# Fitting a nanobody to a surface of charges and rings

Charged side chains give up water reluctantly, while aromatic rings favor being covered. A binder facing both has to bury the rings without stranding the charges. That is the problem at this site on a GNAT family acetyltransferase from Bifidobacterium commune. Every structure and outcome here is a prediction, with no binding measurements behind it.

Target: MIVLFNDLELQWALKNATDLDRRLFGDQAWGYEVMSHEVMDTSRTYIADITESEKAMNVDNERDDNQPNVQSLEMYDSQRLIMRGYAGIWIGDGKAEIMTVGVDNNYRRQGIAGRMLDWLINYARINDVGRISLEVLADNQTAQQLYHSRGFEDIGLLSNYYASQGKDCIKMVLDLKEHIMGFSAKGIRMEQQ

Starting nanobody: QVQLVESGGGLVQAGGSLRLSCAASGSISSIDIMGWYRQAPGKERELVAAIRRLLGTTYYADSVKGRFTISRDNAKNTVYLQMNSLKPEDTAVYYCAARPLGSRFFYWGQGTQVTVSS

In silico complex, binder last:
């Protein structure tokens, strides 16, 4: 289930996100201190996808509608939790940037990245954002396909942007003004539920 | 694209001081965070100190608190690391890093060697 980092025990959330970020991004990982700064900055919003350990899940997850049983865990018990992914967004001046979307390799291909991305896009709409931007490695076709499936379009190549990795980056954008009108003939209305 | 140029590294005796400089050039319009990382042989790169360019908020690793000071000159797009009371364990390659506002990723400098002899 998707939760705000603010609803998690801070030290647990920072440790788990830092560990995931290191595994996913290597020499471009933020480390604990930059992660802490991101989570605490009021211009940023960070979310996690969490699940209970297999032992705890057999006790608590009996909801028919697939909603997490958050009421039995008023504040999430960090000793029973697994972070499957994390994501964050910056908002300022009617614009947004997706700062990161990361999913643990053991939990890929379960729609986690897509659901977190959908959450961030909806959050941007609610905050009157007109345009969302992001940067993705040029050789990360899986992430690019996910972003394209949500209506992001390539607007430029940033050559050798990650000098430590020697890799190019693609700048992508999603314009939200067309999706705000609520009368699209294409099925975009279905995304406004 | 942002380019970062470090200077001020060198050899110094324990207890001595060095001042590192990092000048940013290129497409520098919205650099949010600038800072210093270091990497000793056989160790992972670690954050030493960082500063928010516009707010001036600073961060220091516990190992350098009270000895190192990060500062900025926004007119020159330059950050400085004043390193006092240097120890042999401060010996490393020091890298300048900068992150644009709203960006996930850092630009990196080439690194400058700091060697602290006992």
């Amino acid at each position: 289930m998707i939760v705000l980092f603010n609803d998690l025990e801070l030290q647990w959330a920072l440790k788990n996100a830092t560990d995931l970020d290191r595994r996913l991004f290597g020499d471009q990982a933020w480390g604990y201190e930059v992660m802490s700064h991101e989570v605490m900055d009021t211009s940023r919003t960070y979310i996690a996808d969490i699940t209970e350990s297999e032992k705890a899940m057999n006790v608590d997850n009996e909801r028919d509608d697939n909603q997490p049983n958050v009421q039995s865990l008023e504040m999430y018990d960090s000793q029973r939790l697994i972070m499957r992914g994390y994501a964050g967004i910056w908002i300022g001046d009617g614009k947004a940037e997706i700062m990161t979307v990361g999913v643990d390799n053991n939990y890929r291909r379960q729609g986690i990245a897509g659901r977190m991305l959908d959450w961030l896009i909806n959050y941007a709409r609610i905050n009157d954002v007109g345009r969302i931007s992001l940067e993705v490695l040029a050789d990360n076709q899986t992430a690019q396909q996910l972003y394209h499936s949500r209506g992001f379009e390539d607007i430029g190549l940033l050559s050798n942007y990650y000098a430590s990795q020697g890799k190019d980056c693609i700048k992508m954008v999603l314009d939200l003004k067309e999706h705000i009108m609520g009368f699209s003939a294409k099925g975009i209305r279905m995304e406004q539920q | 694209q942002v380019q970062l140029v470090e200077s001020g590294g060198g050899l110094v005796q324990a207890g001595g001081s060095l001042r590192l400089s990092c000048a940013a050039s290129g497409s520098i319009s919205s650099i949010d965070i600038m800072g210093w990382y270091r990497q000793a042989p056989g160790k992972e790169r670690e954050l030493v100190a960082a500063i928010r360019r516009l707010l001036g908020t600073t961060y220091y690793a516990d190992s350098v608190k009270g000895r190192f000071t990060i500062s900025r000159d926004n007119a020159k797009n330059t950050v400085y690391l004043q390193m006092n009371s240097l120890k042999p364990e401060d010996t490393a390659v020091y890298y300048c890093a900068a992150r644009p506002l709203g960006s996930r990723f850092f630009y990196w400098g080439q690194g400058t060697q700091v060697t602290v002899s006992s």

Numbering runs sequentially along each chain, with no antibody scheme. Each variant is built on and compared with the template, the best design so far.

## Variant 1

G to L at position 102, in CDR3, outperforms the starting design in silico and becomes the template. Glycine only grazes the target's E97 and M99, whereas leucine rests against its W90 and E97. Covering the tryptophan ring probably helps, even as the binder's D32 and R52 lose salt bridges.

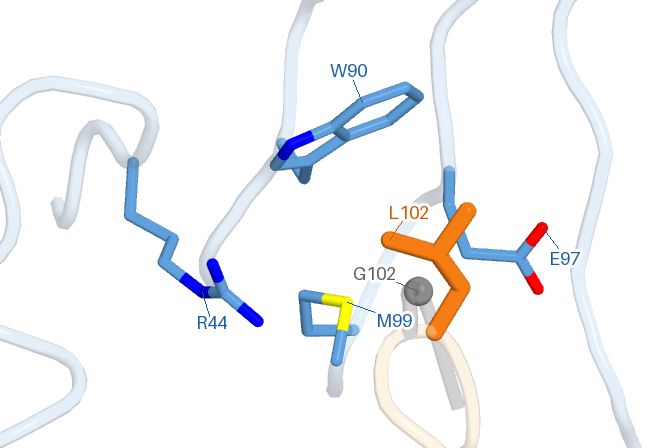
G to L at position 102 near target W90 and E97, with the old side chain gray, the new one orange and target residues blue. Only one of the repeated predictions is pictured each time, with dashes for its possible hydrogen bonds; the description keeps to bonds found in a majority of the models.

## Variant 2

With F to V at position 106, in CDR3, the design underperforms by a wide margin. Phenylalanine lies against target W30 and hydrogen-bonds through its backbone to Q28. The variant has no reliable placement on the target; perhaps short, branched valine supports this stretch of loop poorly.

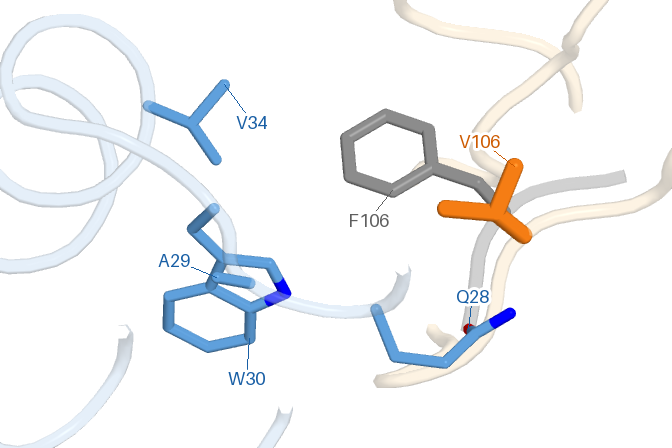
F to V at position 106, beside target Q28 and W30.

## Variant 3

Three CDR3 substitutions, R to I at position 104, F to Y at 105 and Y to I at 107, together underperform badly. In the template, arginine pairs with target D21, phenylalanine nestles among target residues including F25 and L137, and tyrosine touches target Y161. No dependable binding geometry emerges, and the blame cannot be divided.

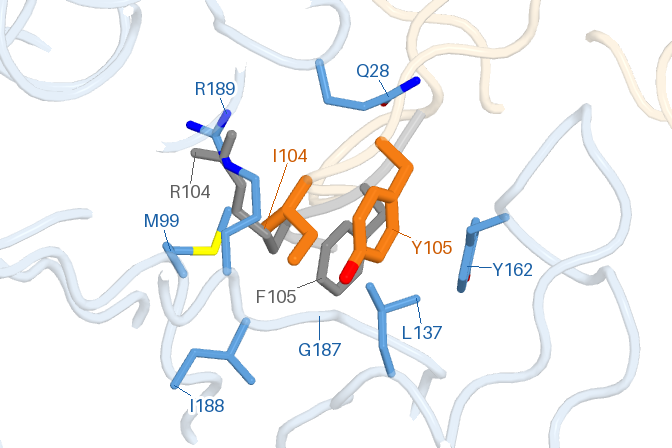
R to I at position 104 and F to Y at 105, with target Q28, L137 and Y162.

## Variant 4

R to H at position 99 and F to D at 105, both in CDR3, fall far below the template in silico. Histidine trades a salt bridge to target E38 for a hydrogen bond and contact with W30 and V34. Aspartate abandons the ring's packing and puts negative charge near target E135, making it the likelier culprit.

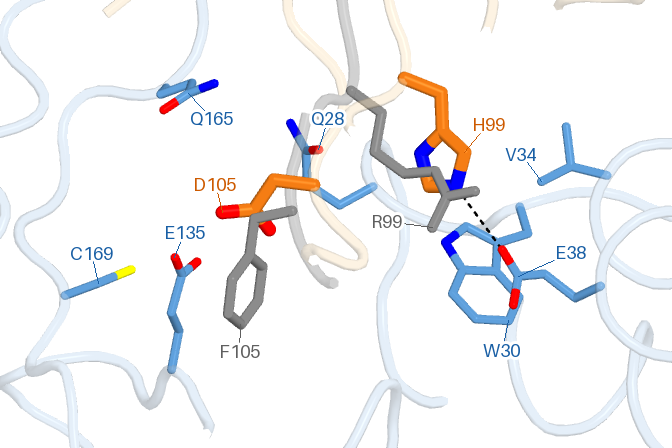
R to H at position 99 and F to D at 105, near target E38 and E135.

## Variant 5

Pairing L to E at position 101 with F to K at 106, both in CDR3, outperforms the template and replaces it. Position 101 loses its backbone hydrogen bond to target R44. Lysine leaves target W30 but keeps the backbone bond to Q28, leans on that residue and bonds to the A29 backbone. Neither substitution can be credited alone, but a ring at 106 is evidently optional.

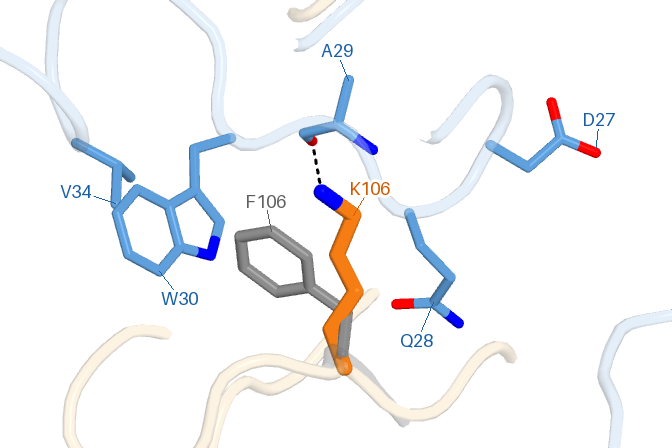
F to K at position 106, alongside target Q28, A29 and W30.

## Variant 6

I to T at position 28, in CDR1, performs about level with the template and is not kept. Neither side chain makes lasting contact with the target, which fits the indifference.

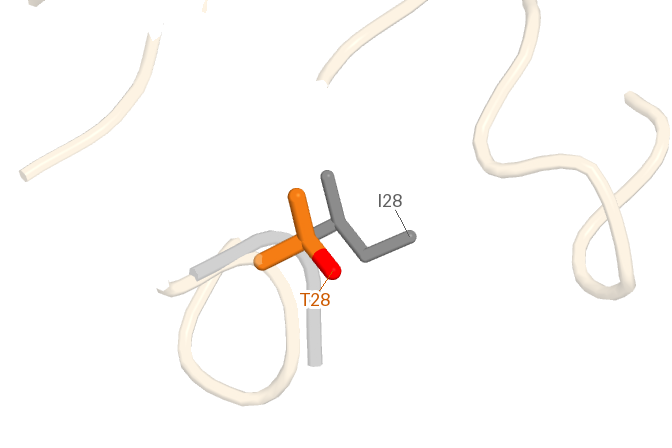
I to T at position 28, with no target residue close enough to draw.

## Variant 7

The next variant combines T to S at position 57 in CDR2 with R to L at 99 and K to F at 106 in CDR3. It outperforms the template in silico, and all three carry forward.

Position 57 stays off the interface. Leucine gives up the salt bridge to target E38 and only brushes W30 and V34. Phenylalanine covers target W30 again, and the binder's E101 now pairs with target R44. Either gain might explain the result.

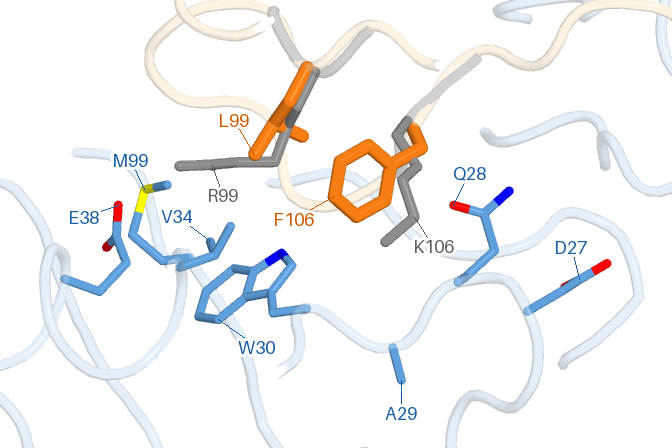
R to L at position 99 and K to F at 106, near target W30, V34 and E38.

## Variant 8

Returning L to G at position 102 underperforms sharply. Contact with target W90 disappears, and new contacts from neighboring CDR3 residues to target Y161 do not compensate. This mirrors variant 1 and suggests that covering W90 matters.

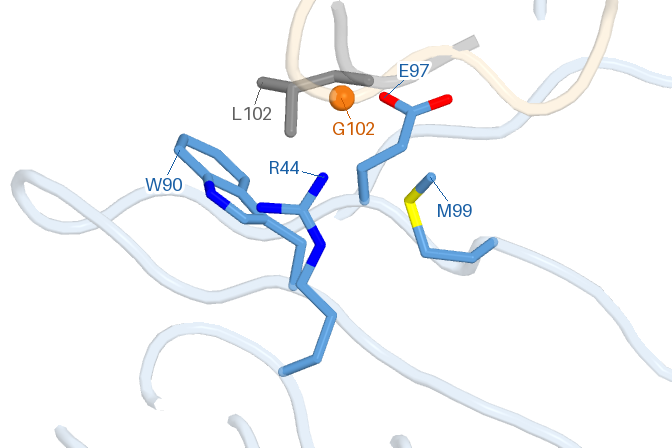
L to G at position 102, facing target W90, E97 and M99.

## Variant 9

Changing S to K at position 103, F to W at 105 and Y to K at 107, all in CDR3, underperforms heavily. Lysine 103 turns a hydrogen bond with target E135 into a salt bridge but approaches the target's positive K171. Tryptophan reaches target Y161 and Y162, while lysine 107 loosens the contact with N160. Repulsion or crowding may contribute, though the contacts give no clear explanation.

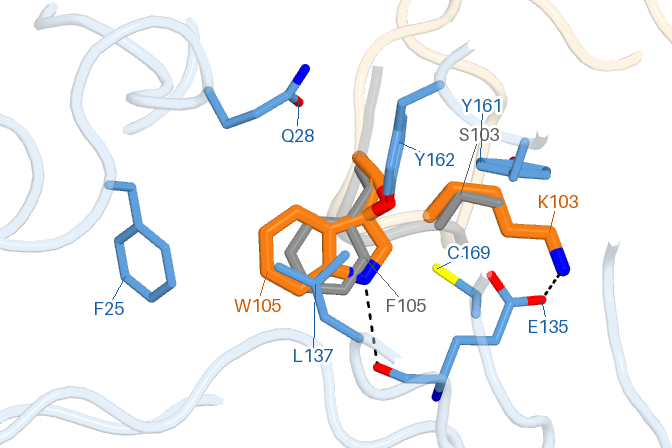
S to K at position 103 and F to W at 105, among target E135, Y161 and Y162.

## Variant 10

A large drop in silico follows R to N at position 104 with F to W at 106. The model cannot place this binder with confidence. Asparagine lacks the charge and reach that link arginine to target D21, and tryptophan may fit poorly against target Q28 and W30, but their effects are not separated.

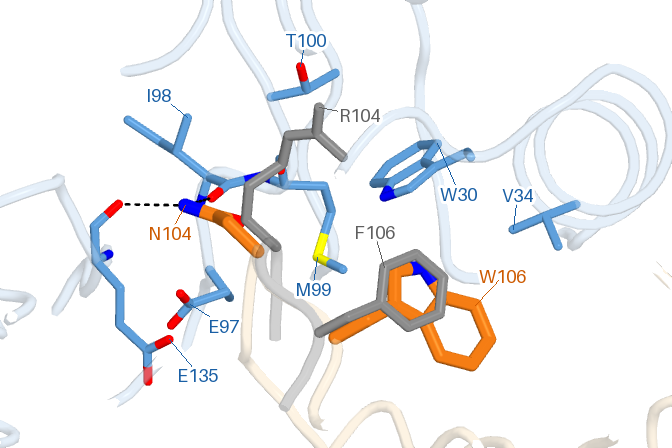
R to N at position 104 and F to W at 106, with target W30, T100 and E135.

## Variant 11

On its own, F to E at position 105 underperforms severely. Phenylalanine contacts target F25, Q28, E135, V136, L137 and C169; glutamate merely skims Q28 and L137. A carboxylate seems a poor occupant for a largely nonpolar pocket with an acid on its wall, consistent with variant 4.

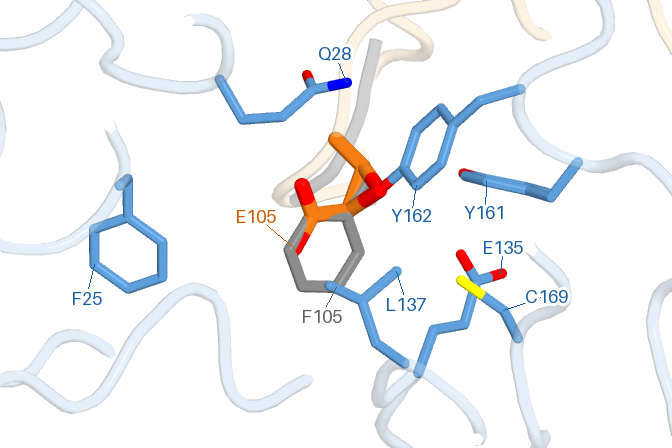
F to E at position 105, near target F25, E135 and L137.

## Variant 12

R to I at position 104, now made alone, also greatly underperforms the template. Arginine forms a salt bridge with target D21, lies along F25, W30 and T100, and hydrogen-bonds to the Q28 backbone. With isoleucine, no trustworthy complex is predicted. The site apparently needs arginine's long reach and charged tip, and this loss could by itself account for variant 3.

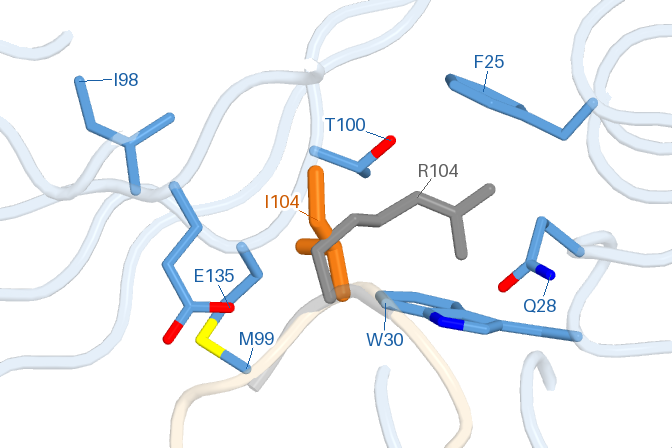
R to I at position 104, amid target F25, W30 and T100.

## Variant 13

I to W at position 33, in CDR1, outperforms in silico and gives a new template. Isoleucine hardly reaches target V34, while tryptophan spreads across the helical residues E33, V34 and H37. The broad ring probably fills space left open before, although the binder's R52 stops packing against target H37.

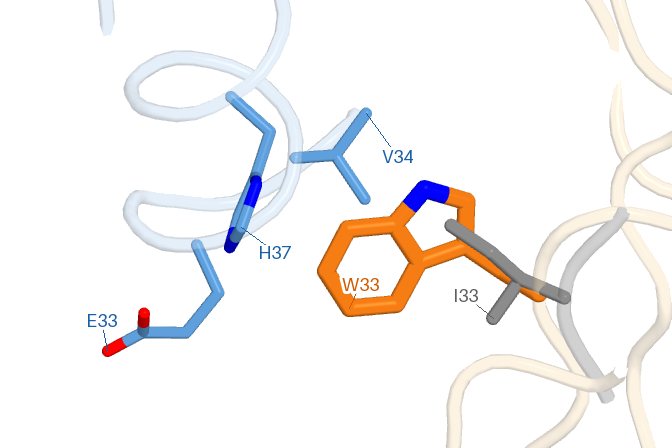
I to W at position 33, against target E33, V34 and H37.

## Variant 14

Two conservative substitutions, L to V at position 99 and L to I at 102, underperform by a long way. Valine loses leucine's faint contact with target W30 and V34. Isoleucine still touches target W90, yet the binder's W33 comes off the target helix. Branching next to the backbone may reshape CDR3 and disturb CDR1, though either substitution could be responsible.

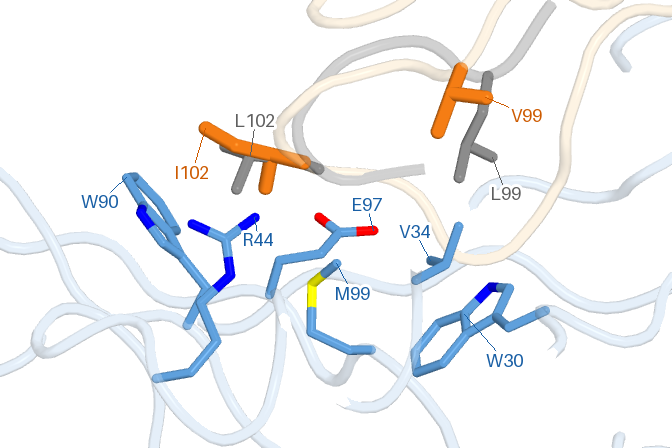
L to V at position 99 and L to I at 102, near target W30, V34 and W90.

## Variant 15

Reverting W to I at position 33, E to L at 101 and L to G at 102 underperforms drastically. Packing on target E33, V34, H37 and W90 fades, and the binder's R104 loses its links to target T100 and E135. Position 101 has little contact either way, so the earlier single substitutions point to 33 and 102.

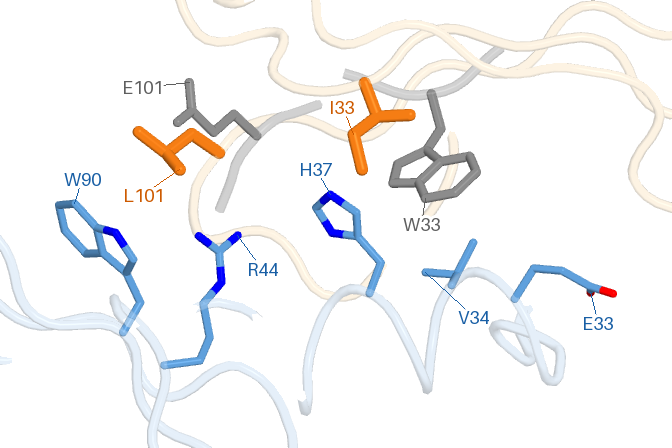
W to I at position 33 and E to L at 101, with target V34, H37 and R44.

## Variant 16

Y to W at position 107 underperforms in silico, though less steeply. Tyrosine rests on target Y161, while tryptophan lies against L158, S159 and N160 instead. That loop surface may be a poorer partner than an aromatic ring.

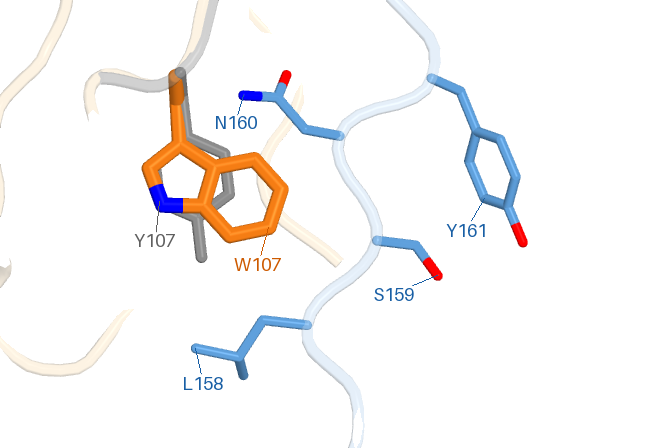
Y to W at position 107, beside target L158, S159, N160 and Y161.

## What this target wants

Variant 13 is the best overall, far outperforming the start in silico with a confidently predicted interface. It carries W33, S57, L99, E101 and L102.

Final nanobody: QVQLVESGGGLVQAGGSLRLSCAASGSISSIDWMGWYRQAPGKERELVAAIRRLLGSTYYADSVKGRFTISRDNAKNTVYLQMNSLKPEDTAVYYCAALPELSRFFYWGQGTQVTVSS

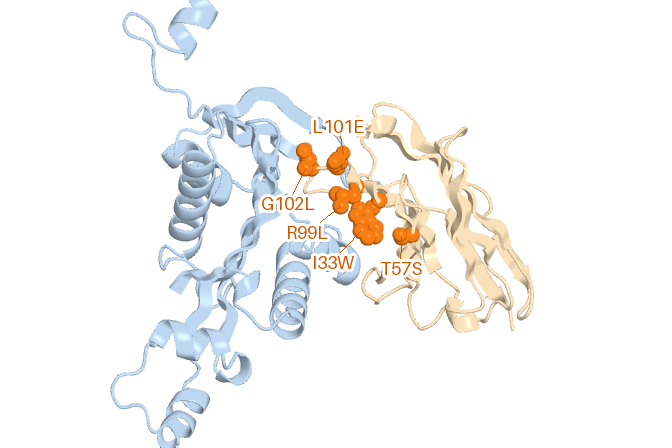
The final complex, with the target pale blue, the binder pale orange and side chains that differ from the start as orange spheres.

The predictions favor an interface built around CDR3. Binder R104 supplies a long, positive side chain that passes target F25 and W30 and pairs with D21, while F105 fills the neighboring pocket with an uncharged ring. Leucine at binder position 102 covers target W90, and tryptophan at 33 covers the helix around target V34.

In support, binder S103 hydrogen-bonds to target E135, and binder Y107 rests on target Y161. Position 106 accommodates phenylalanine or, in one combination, lysine, both keeping a backbone bond to target Q28.

The predictions disfavor shorter, uncharged residues at 104, acids at 105, glycine at 102, valine at 106 and tryptophan at 107. Even conservative swaps in CDR3 deserve caution, because this surface appears to be selective about shape as well as chemistry.